# Substitutions in an antibody Fv directed at BlaI

The target is the regulatory protein BlaI from Roseburia: MKNIELSACEEMIMTIIWNNEAELDLAAVMTQTNERYHTAWKPQTVSTFLARAKKKGFLASYQKGRYSYYQPLVSKEEYRKMKLLALLTQFYDNDREAMKKDIMA

The starting Fv, with its heavy chain (HC) and light chain (LC) each numbered sequentially, is: VH: QVQLQQSGPELVKPGASVKISCKASGYPFLLFSISWVKQRPGEGPEWIGRISPLDDKISSTGKFKDKATLTADKSSNTAYIHLSSLTSEDSAVYFCARVTHKYIWFYWGQGTTLTVSS VL: DIQMTQSPASLSASVGEAVTITCRLSENVGDSLAWYQQKQGKSPQLLVYRADALAEGVPSRFSGSGSGTQFSLKINSLQPEDFGTYYCQHSNSSTATFGGGTKLEIK

Predicted structure:
Amino acid sequence: MKNIELSACEEMIMTIIWNNEAELDLAAVMTQTNERYHTAWKPQTVSTFLARAKKKGFLASYQKGRYSYYQPLVSKEEYRKMKLLALLTQFYDNDREAMKKDIMA
Amino acid sequence: QVQLQQSGPELVKPGASVKISCKASGYPFLLFSISWVKQRPGEGPEWIGRISPLDDKISSTGKFKDKATLTADKSSNTAYIHLSSLTSEDSAVYFCARVTHKYIWFYWGQGTTLTVSS
Amino acid sequence: DIQMTQSPASLSASVGEAVTITCRLSENVGDSLAWYQQKQGKSPQLLVYRADALAEGVPSRFSGSGSGTQFSLKINSLQPEDFGTYYCQHSNSSTATFGGGTKLEIK
């Protein structure tokens, strides 16, 4: 079965979007991503990752004036639960107690 | 592109049960809820309930508590509604819809017509 | 449960006219109100969400307004393809409720 997943770079911009109460434009996403992750991404790079996340169903965009703004379609909580389930299935053979032990160590 | 493909029409006798499917594609199935809606001829849509495939959590109206059971199969990206003890009042078109975390229903299945007759 | 009163129940208008459909709710729902168009034999299609946000691909002659307990859908310069039934809808974590519908017929 094909999984629709975010890349590491796409997860970085999504993390910025999820941690903000207000919906962000491209410039805000770029500035905050570069600050948090100590990158030097240019607007084109950020635009590409936003477009990929949107195509994968994680974002919708809308236009206000000359700028596009982005809203998440999936909550941070939903996404992290899915990631935990994927780890549990792939690396723990569905052994929840083994996974809990590793987390609590 | 997001697609919700429902199973075909059903003709059943009173007292029987039926299971209607909604196969999802084009989006991360695990991360969106699926709502089910009943619509009788000449009437507006009526919400039955919603299931989250991530944790199988269900929200539903009490009206359908003993009538409808919602399930999701993560391996096939398919949501199901099981309708039991069918009567003529259950004759309707049933829709599935994808629901975002802000409860916006951007995409709907094509509908499944259920006819209950003797 | 939230009661939703949609008016008018039916409406007949000519191509090029403007029409307005209203939806009143028994409780304040903020901007959590959507509008759908349903053609005979088809599934509902989202027109407006969050009271006034136009869904992608929906013509700009459609607009939504309102907040709290009273909302409106306006169609400017009615086109032949706009006939059908219109529904308002409120949805949250525990419930989803549709209005009774407005059947729009073109003269």

All structures and effects on binding described here are computed predictions, not measurements.

## The heavy-chain loops and their light-chain neighbours

In the first trial, HC L31Y with HC F106L is predicted to be neutral for binding. The tyrosine keeps the leucine's contacts with target F58, V74, E78, Y79 and M82, while HC L106 settles closer against target L73. New contacts with target Y62, Q71 and S75 may offset a lost salt bridge between LC R50 and target E23. The starting sequence remains the working design.

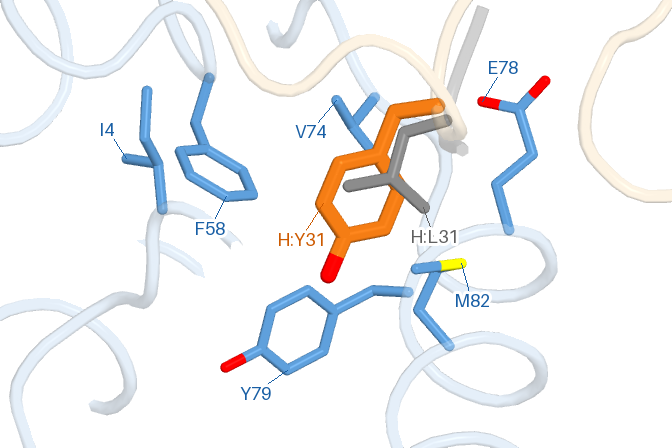
HC L31Y, with the old side chain in gray, the new one in orange, and target residues including F58, V74 and M82 in blue. These views use one predicted model apiece and draw its polar contacts as dashes; the text counts only contacts that most of the models share.

For HC L54E with LC Y49H, the modelled consequence for complex formation is a loss, and neither is kept. HC L54 lies against target E78, K81 and M82, whereas LC Y49 only grazes target Q71. A glutamate might be repelled by target E78, but the variant has no reliable pose in which to check this.

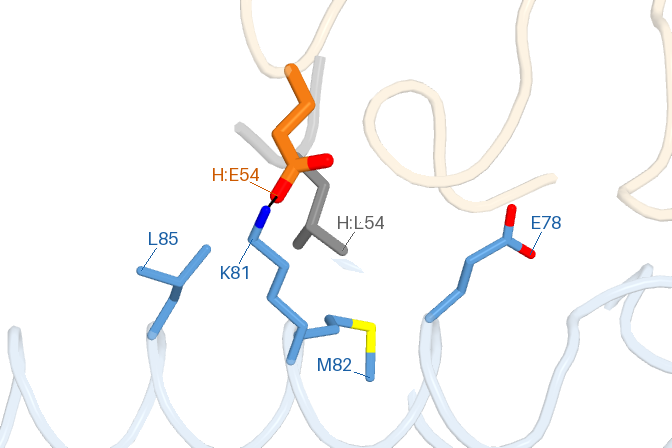
HC L54E beside target E78, K81, M82 and L85.

The predicted result of HC G26Y with HC L31N is weakened binding, so the pair is dropped. The variant cannot be placed with confidence. Polar asparagine plausibly suits the largely hydrophobic surroundings of HC L31 poorly, although replacing the flexible glycine near target I4 could also contribute.

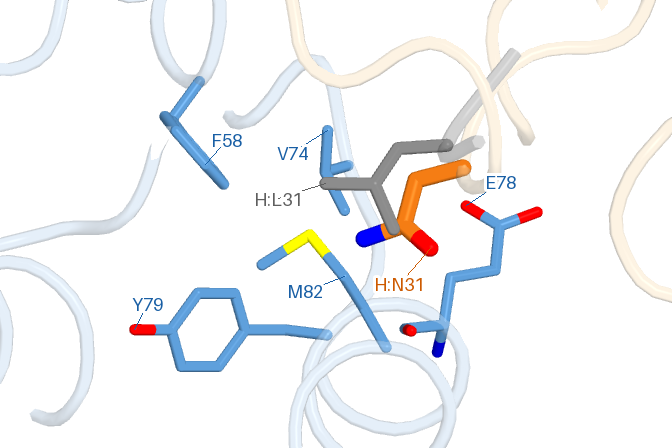
HC L31N among target F58, V74, E78, Y79 and M82.

Introducing HC T100I and HC H101S lowers the predicted affinity, leaves the pose uncertain and is not pursued. HC T100 scarcely reaches target L73, but HC H101 hydrogen-bonds to that residue's backbone and rests along target L73 to S75. Serine may be too short to do the same.

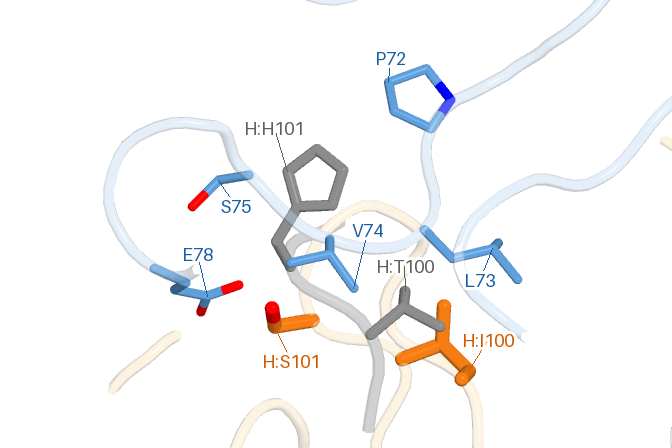
HC H101S and HC T100I near target P72 to S75 and E78.

With HC P28V and LC D52W, modelled binding improves greatly. The valine retains the proline's contact with target I4 but gives up target F58. The tryptophan lies against target Y62, where aspartate had no stable partner. Elsewhere, LC R50 gains a hydrogen bond to target Q71, and HC F32 trades target L73 for G57. The new aromatic contact is an attractive explanation, though neither substitution is tested alone. Both enter the working design.

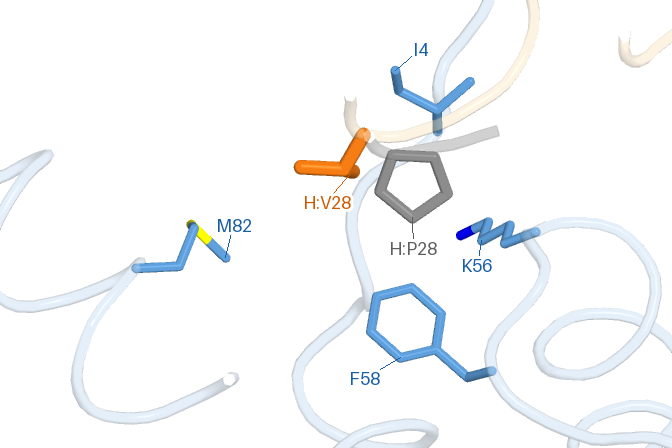
HC P28V with target I4, K56, F58 and M82.

## The surface around target L73 and V74

Taken together, HC G26N, HC L31I and HC H101K amount to a large predicted loss for binding and are discarded. No dependable pose emerges. In the working design, HC H101 forms a backbone hydrogen bond with target L73 and touches target S75 and E78. A flexible lysine there, or a differently branched side chain at HC 31, may spoil the fit, as may loss of the glycine.

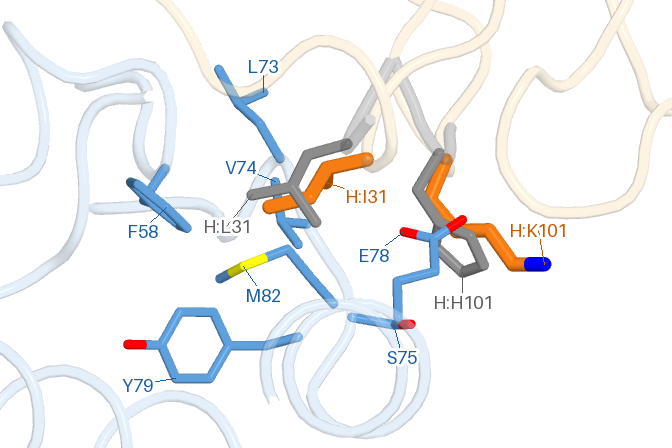
HC L31I and HC H101K with target residues including F58, L73, S75 and E78.

For HC V28Q, HC L31N and HC F32H, the computed effect on complex formation is a severe loss, and the working design stands. The original side chains cover target residues including I4, G57, F58 and V74. Making all three more polar probably weakens this hydrophobic packing, although the new arrangement is unresolved.

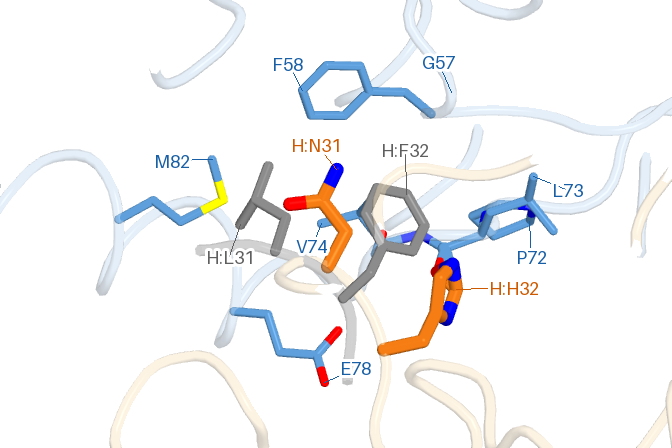
HC L31N and HC F32H near target G57, F58, V74 and M82.

The expected consequence of HC T100W, LC R50N and LC W52L is greatly weakened binding, with no trustworthy pose, and none is retained. Tryptophan may crowd target L73, asparagine cannot reproduce the arginine's salt bridge to target E23, and leucine offers target Y62 no aromatic face. The trial does not separate these possibilities.

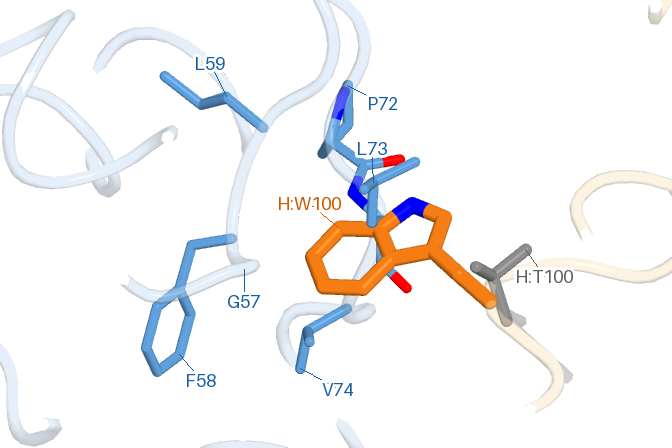
HC T100W, laid onto the earlier design's pose, near target G57 to L59 and P72 to V74.

Introducing HC L31M, HC F106Q and LC R50T sharply lowers the modelled affinity, and the set is rejected. Its geometry is uncertain. Methionine preserves hydrophobic character at HC 31, but glutamine removes the ring lying on target A60 and L73, and threonine removes the charge paired with target E23. The latter changes seem the likelier liabilities.

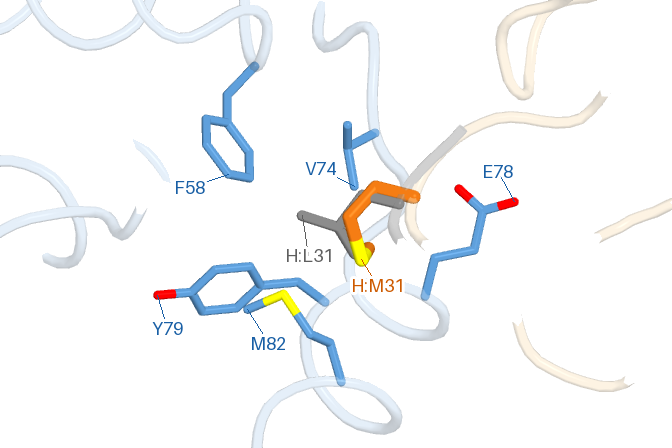
HC L31M among target F58, V74, E78, Y79 and M82.

With HC F32N and HC T100D, predicted binding weakens greatly, so the working design is unchanged. The phenylalanine rests on target G57 and V74, and the threonine on target L73. Burying polar replacements against this surface could be costly, but no reliable structure supports that reading.

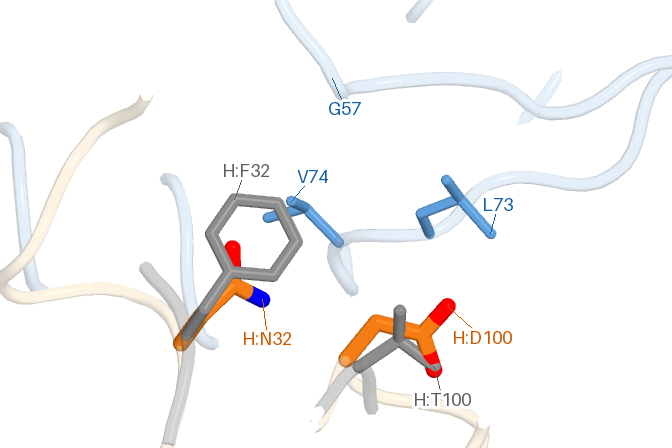
HC F32N and HC T100D, laid onto the earlier design's pose, with target G57, L73 and V74.

In the models, the combination of HC L30V, HC L31Y and HC H101V is a major loss for binding, lacks a settled pose and is set aside. Because HC L31Y is tolerated in the first trial, albeit in a different background, suspicion falls more on losing the histidine's packing or shortening HC L30, which touches target M82.

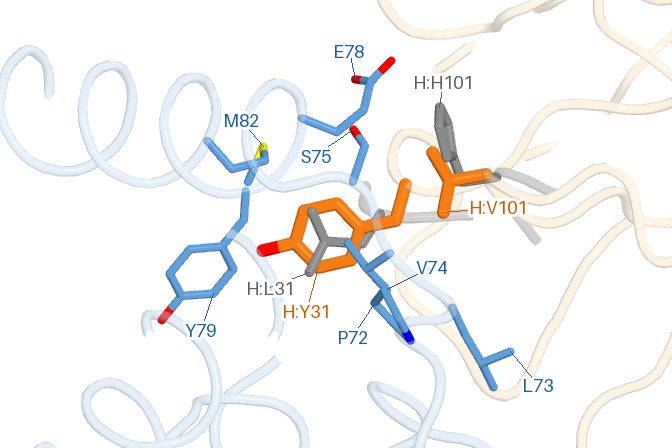
HC L31Y and HC H101V with target residues including L73, V74, E78 and M82.

## The target helix at M82 and the strand at Y62

For HC F32N, HC L54M and HC T100D, the predicted consequence for complex formation is a gain, and all three are carried forward. HC M54 keeps target K81 and M82 while exchanging target E78 for the hydrophobic L85. HC N32 replaces the ring's packing with a hydrogen bond to the backbone of target L73, which HC D100 still touches. HC R98 and HC H101 gain hydrogen bonds to the backbones of target G57 and P72, respectively.

Only HC L54M distinguishes this variant from the rejected pair of HC F32N and HC T100D, so it accounts for the reversal in this background. Its longer reach may steady a pose in which the polar residues are accommodated.

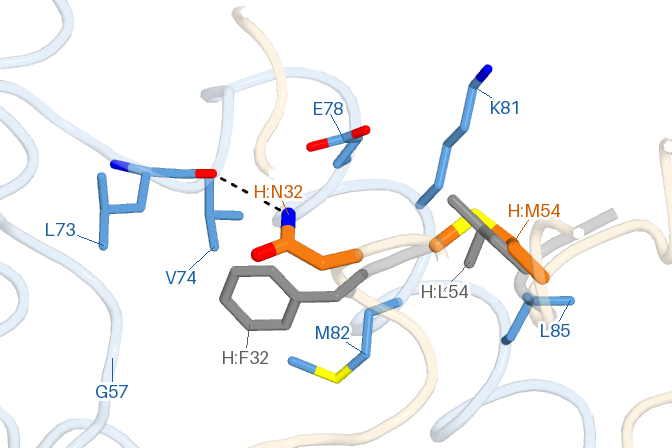
HC L54M and HC F32N with target residues including L73, K81, M82 and L85.

The computed result of HC F106V with LC L54I is much weaker binding, and the pair is dropped. LC L54 only brushes target S61 and Y62, whereas HC F106 sits on target A60 and L73. Valine may be too small to fill that space, though the variant's placement is unreliable.

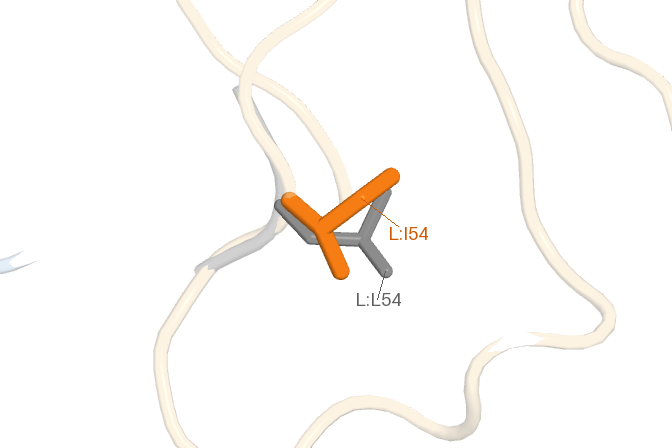
LC L54I, laid onto the earlier design's pose, with no target residue close enough to be drawn.

Introducing HC L30I and LC L54I raises the predicted affinity, and both join the working design. HC I30 turns a by now marginal contact with target M82 into steady packing, while LC I54 remains at the fringe of target S61 and Y62. The contacts point to the heavy-chain change without isolating it. Tolerance of LC L54I here also implicates HC F106V in the preceding loss.

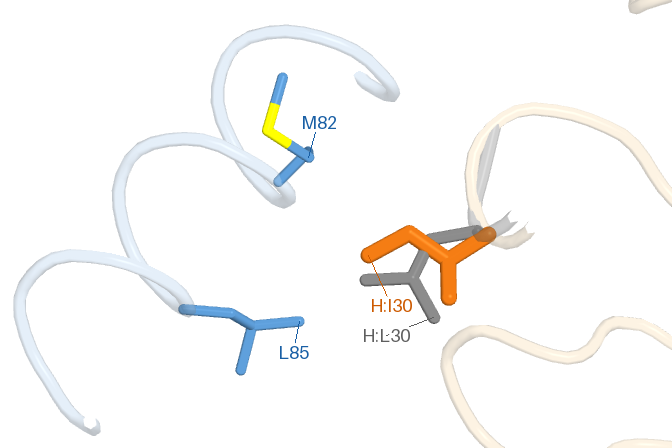
HC L30I beside target M82 and L85.

On the predictions, HC S33A with HC Y103G makes little difference to binding and is not adopted. Neither position engages the target consistently before or after substitution, which probably explains the indifference.

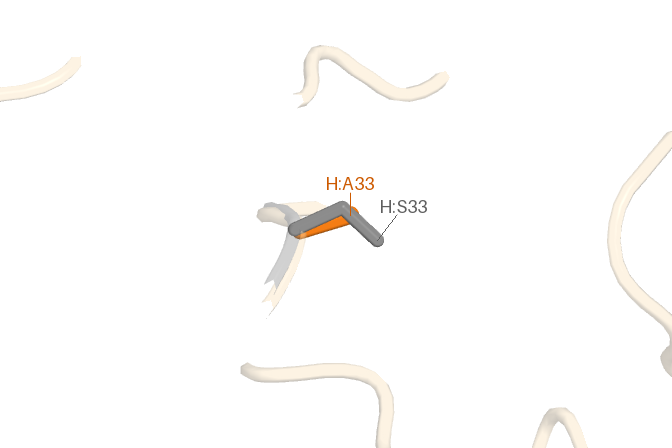
HC S33A, with no target residue close enough to be drawn.

For HC F106L with LC Y49V, the modelled effect on complex formation is a large loss, and neither is kept. The leucine loses target L73 and only skims target A60 and Y62. The valine packs against target Y62, replacing the tyrosine's broader, lighter contact. Although some contacts form elsewhere, HC M54 leaves target L85, HC R98 stops packing against target G57, and LC R50 loses its hydrogen bond to target Q71. Since HC F106L is tolerated in the first trial, the loss may reflect LC Y49V or the changed background.

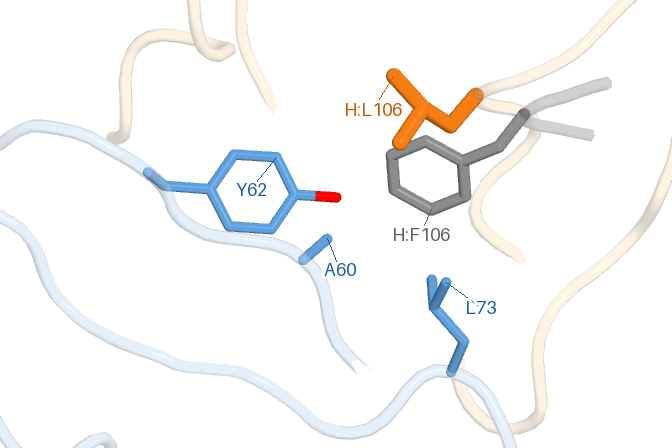
HC F106L with target A60, Y62 and L73.

The expected consequence of HC Y103G, HC W105F and LC A55L is preserved binding, so the working design stays. Both heavy-chain positions remain without stable target contacts, and the leucine just reaches target A60 and S61. HC N32 gains hydrogen bonding to target E78 and LC R50 loses packing against target Q71, with no evident net benefit.

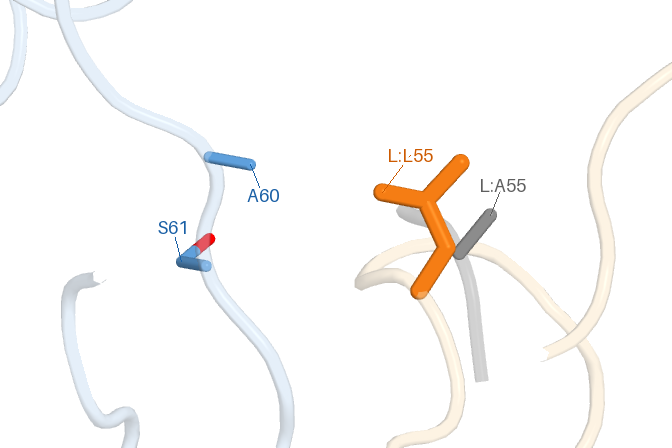
LC A55L near target A60 and S61.

With HC I30D and LC A53M, predicted binding weakens sharply, and both are rejected. Aspartate gives up the isoleucine's contact with target M82, while methionine touches target Y62 as alanine does. Lost hydrophobic packing at HC 30 is the simplest explanation, but LC R50 also stops packing against target Q71, so the bulkier LC M53 may contribute.

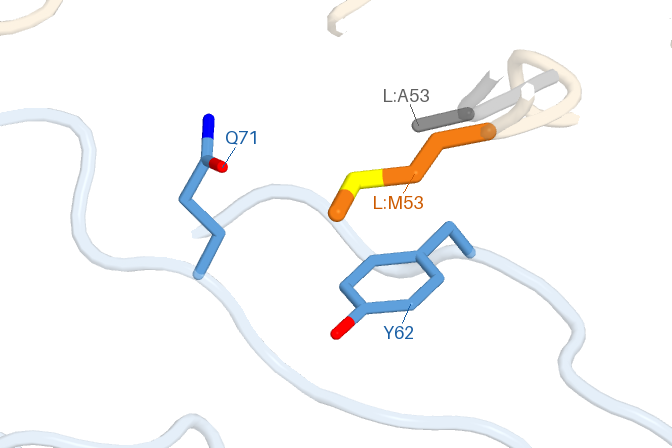
LC A53M beside target Y62 and Q71.

## The interface as a whole

The best design carries HC P28V, L30I, F32N, L54M and T100D, together with LC D52W and L54I. Its interface is modelled with confidence, and it is predicted to bind far better than the starting Fv.

Its sequence is: VH: QVQLQQSGPELVKPGASVKISCKASGYVFILNSISWVKQRPGEGPEWIGRISPMDDKISSTGKFKDKATLTADKSSNTAYIHLSSLTSEDSAVYFCARVDHKYIWFYWGQGTTLTVSS VL: DIQMTQSPASLSASVGEAVTITCRLSENVGDSLAWYQQKQGKSPQLLVYRAWAIAEGVPSRFSGSGSGTQFSLKINSLQPEDFGTYYCQHSNSSTATFGGGTKLEIK

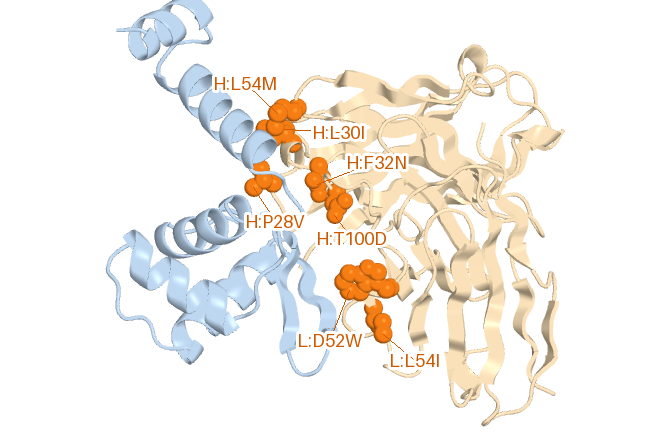
The final complex, with the target in pale blue, the binder in pale orange, and side chains that differ from the start as orange spheres.

The predictions favor hydrophobic coverage around the target's M82 helix: isoleucine at HC 30, leucine at HC 31 against target F58, V74 and Y79, and methionine at HC 54 reaching target L85. Nearby, valine at HC 28 covers target I4. Along the target's strands they favor aromatic side chains, with HC F106 on target A60 and L73, and LC W52 joining the small LC A53 on target Y62.

Polar residues are favored where they find partners. HC N32, HC R98 and HC H101 hydrogen-bond to the target backbone at L73, G57 and P72, respectively, although HC N32 and HC D100 are favorable only in variants that also carry HC M54. HC K102 and LC R50 supply positive charge to target E23, and LC E56 pairs with target K54.

The models argue against polar replacements at HC 30 and HC 31, an acid at HC 54, a much smaller or polar residue at HC 106, and removal of HC H101 or LC R50. Changes at HC 33, HC 103 and HC 105 appear to offer little. Because these preferences come from combined substitutions, each is best treated as dependent on its neighbours.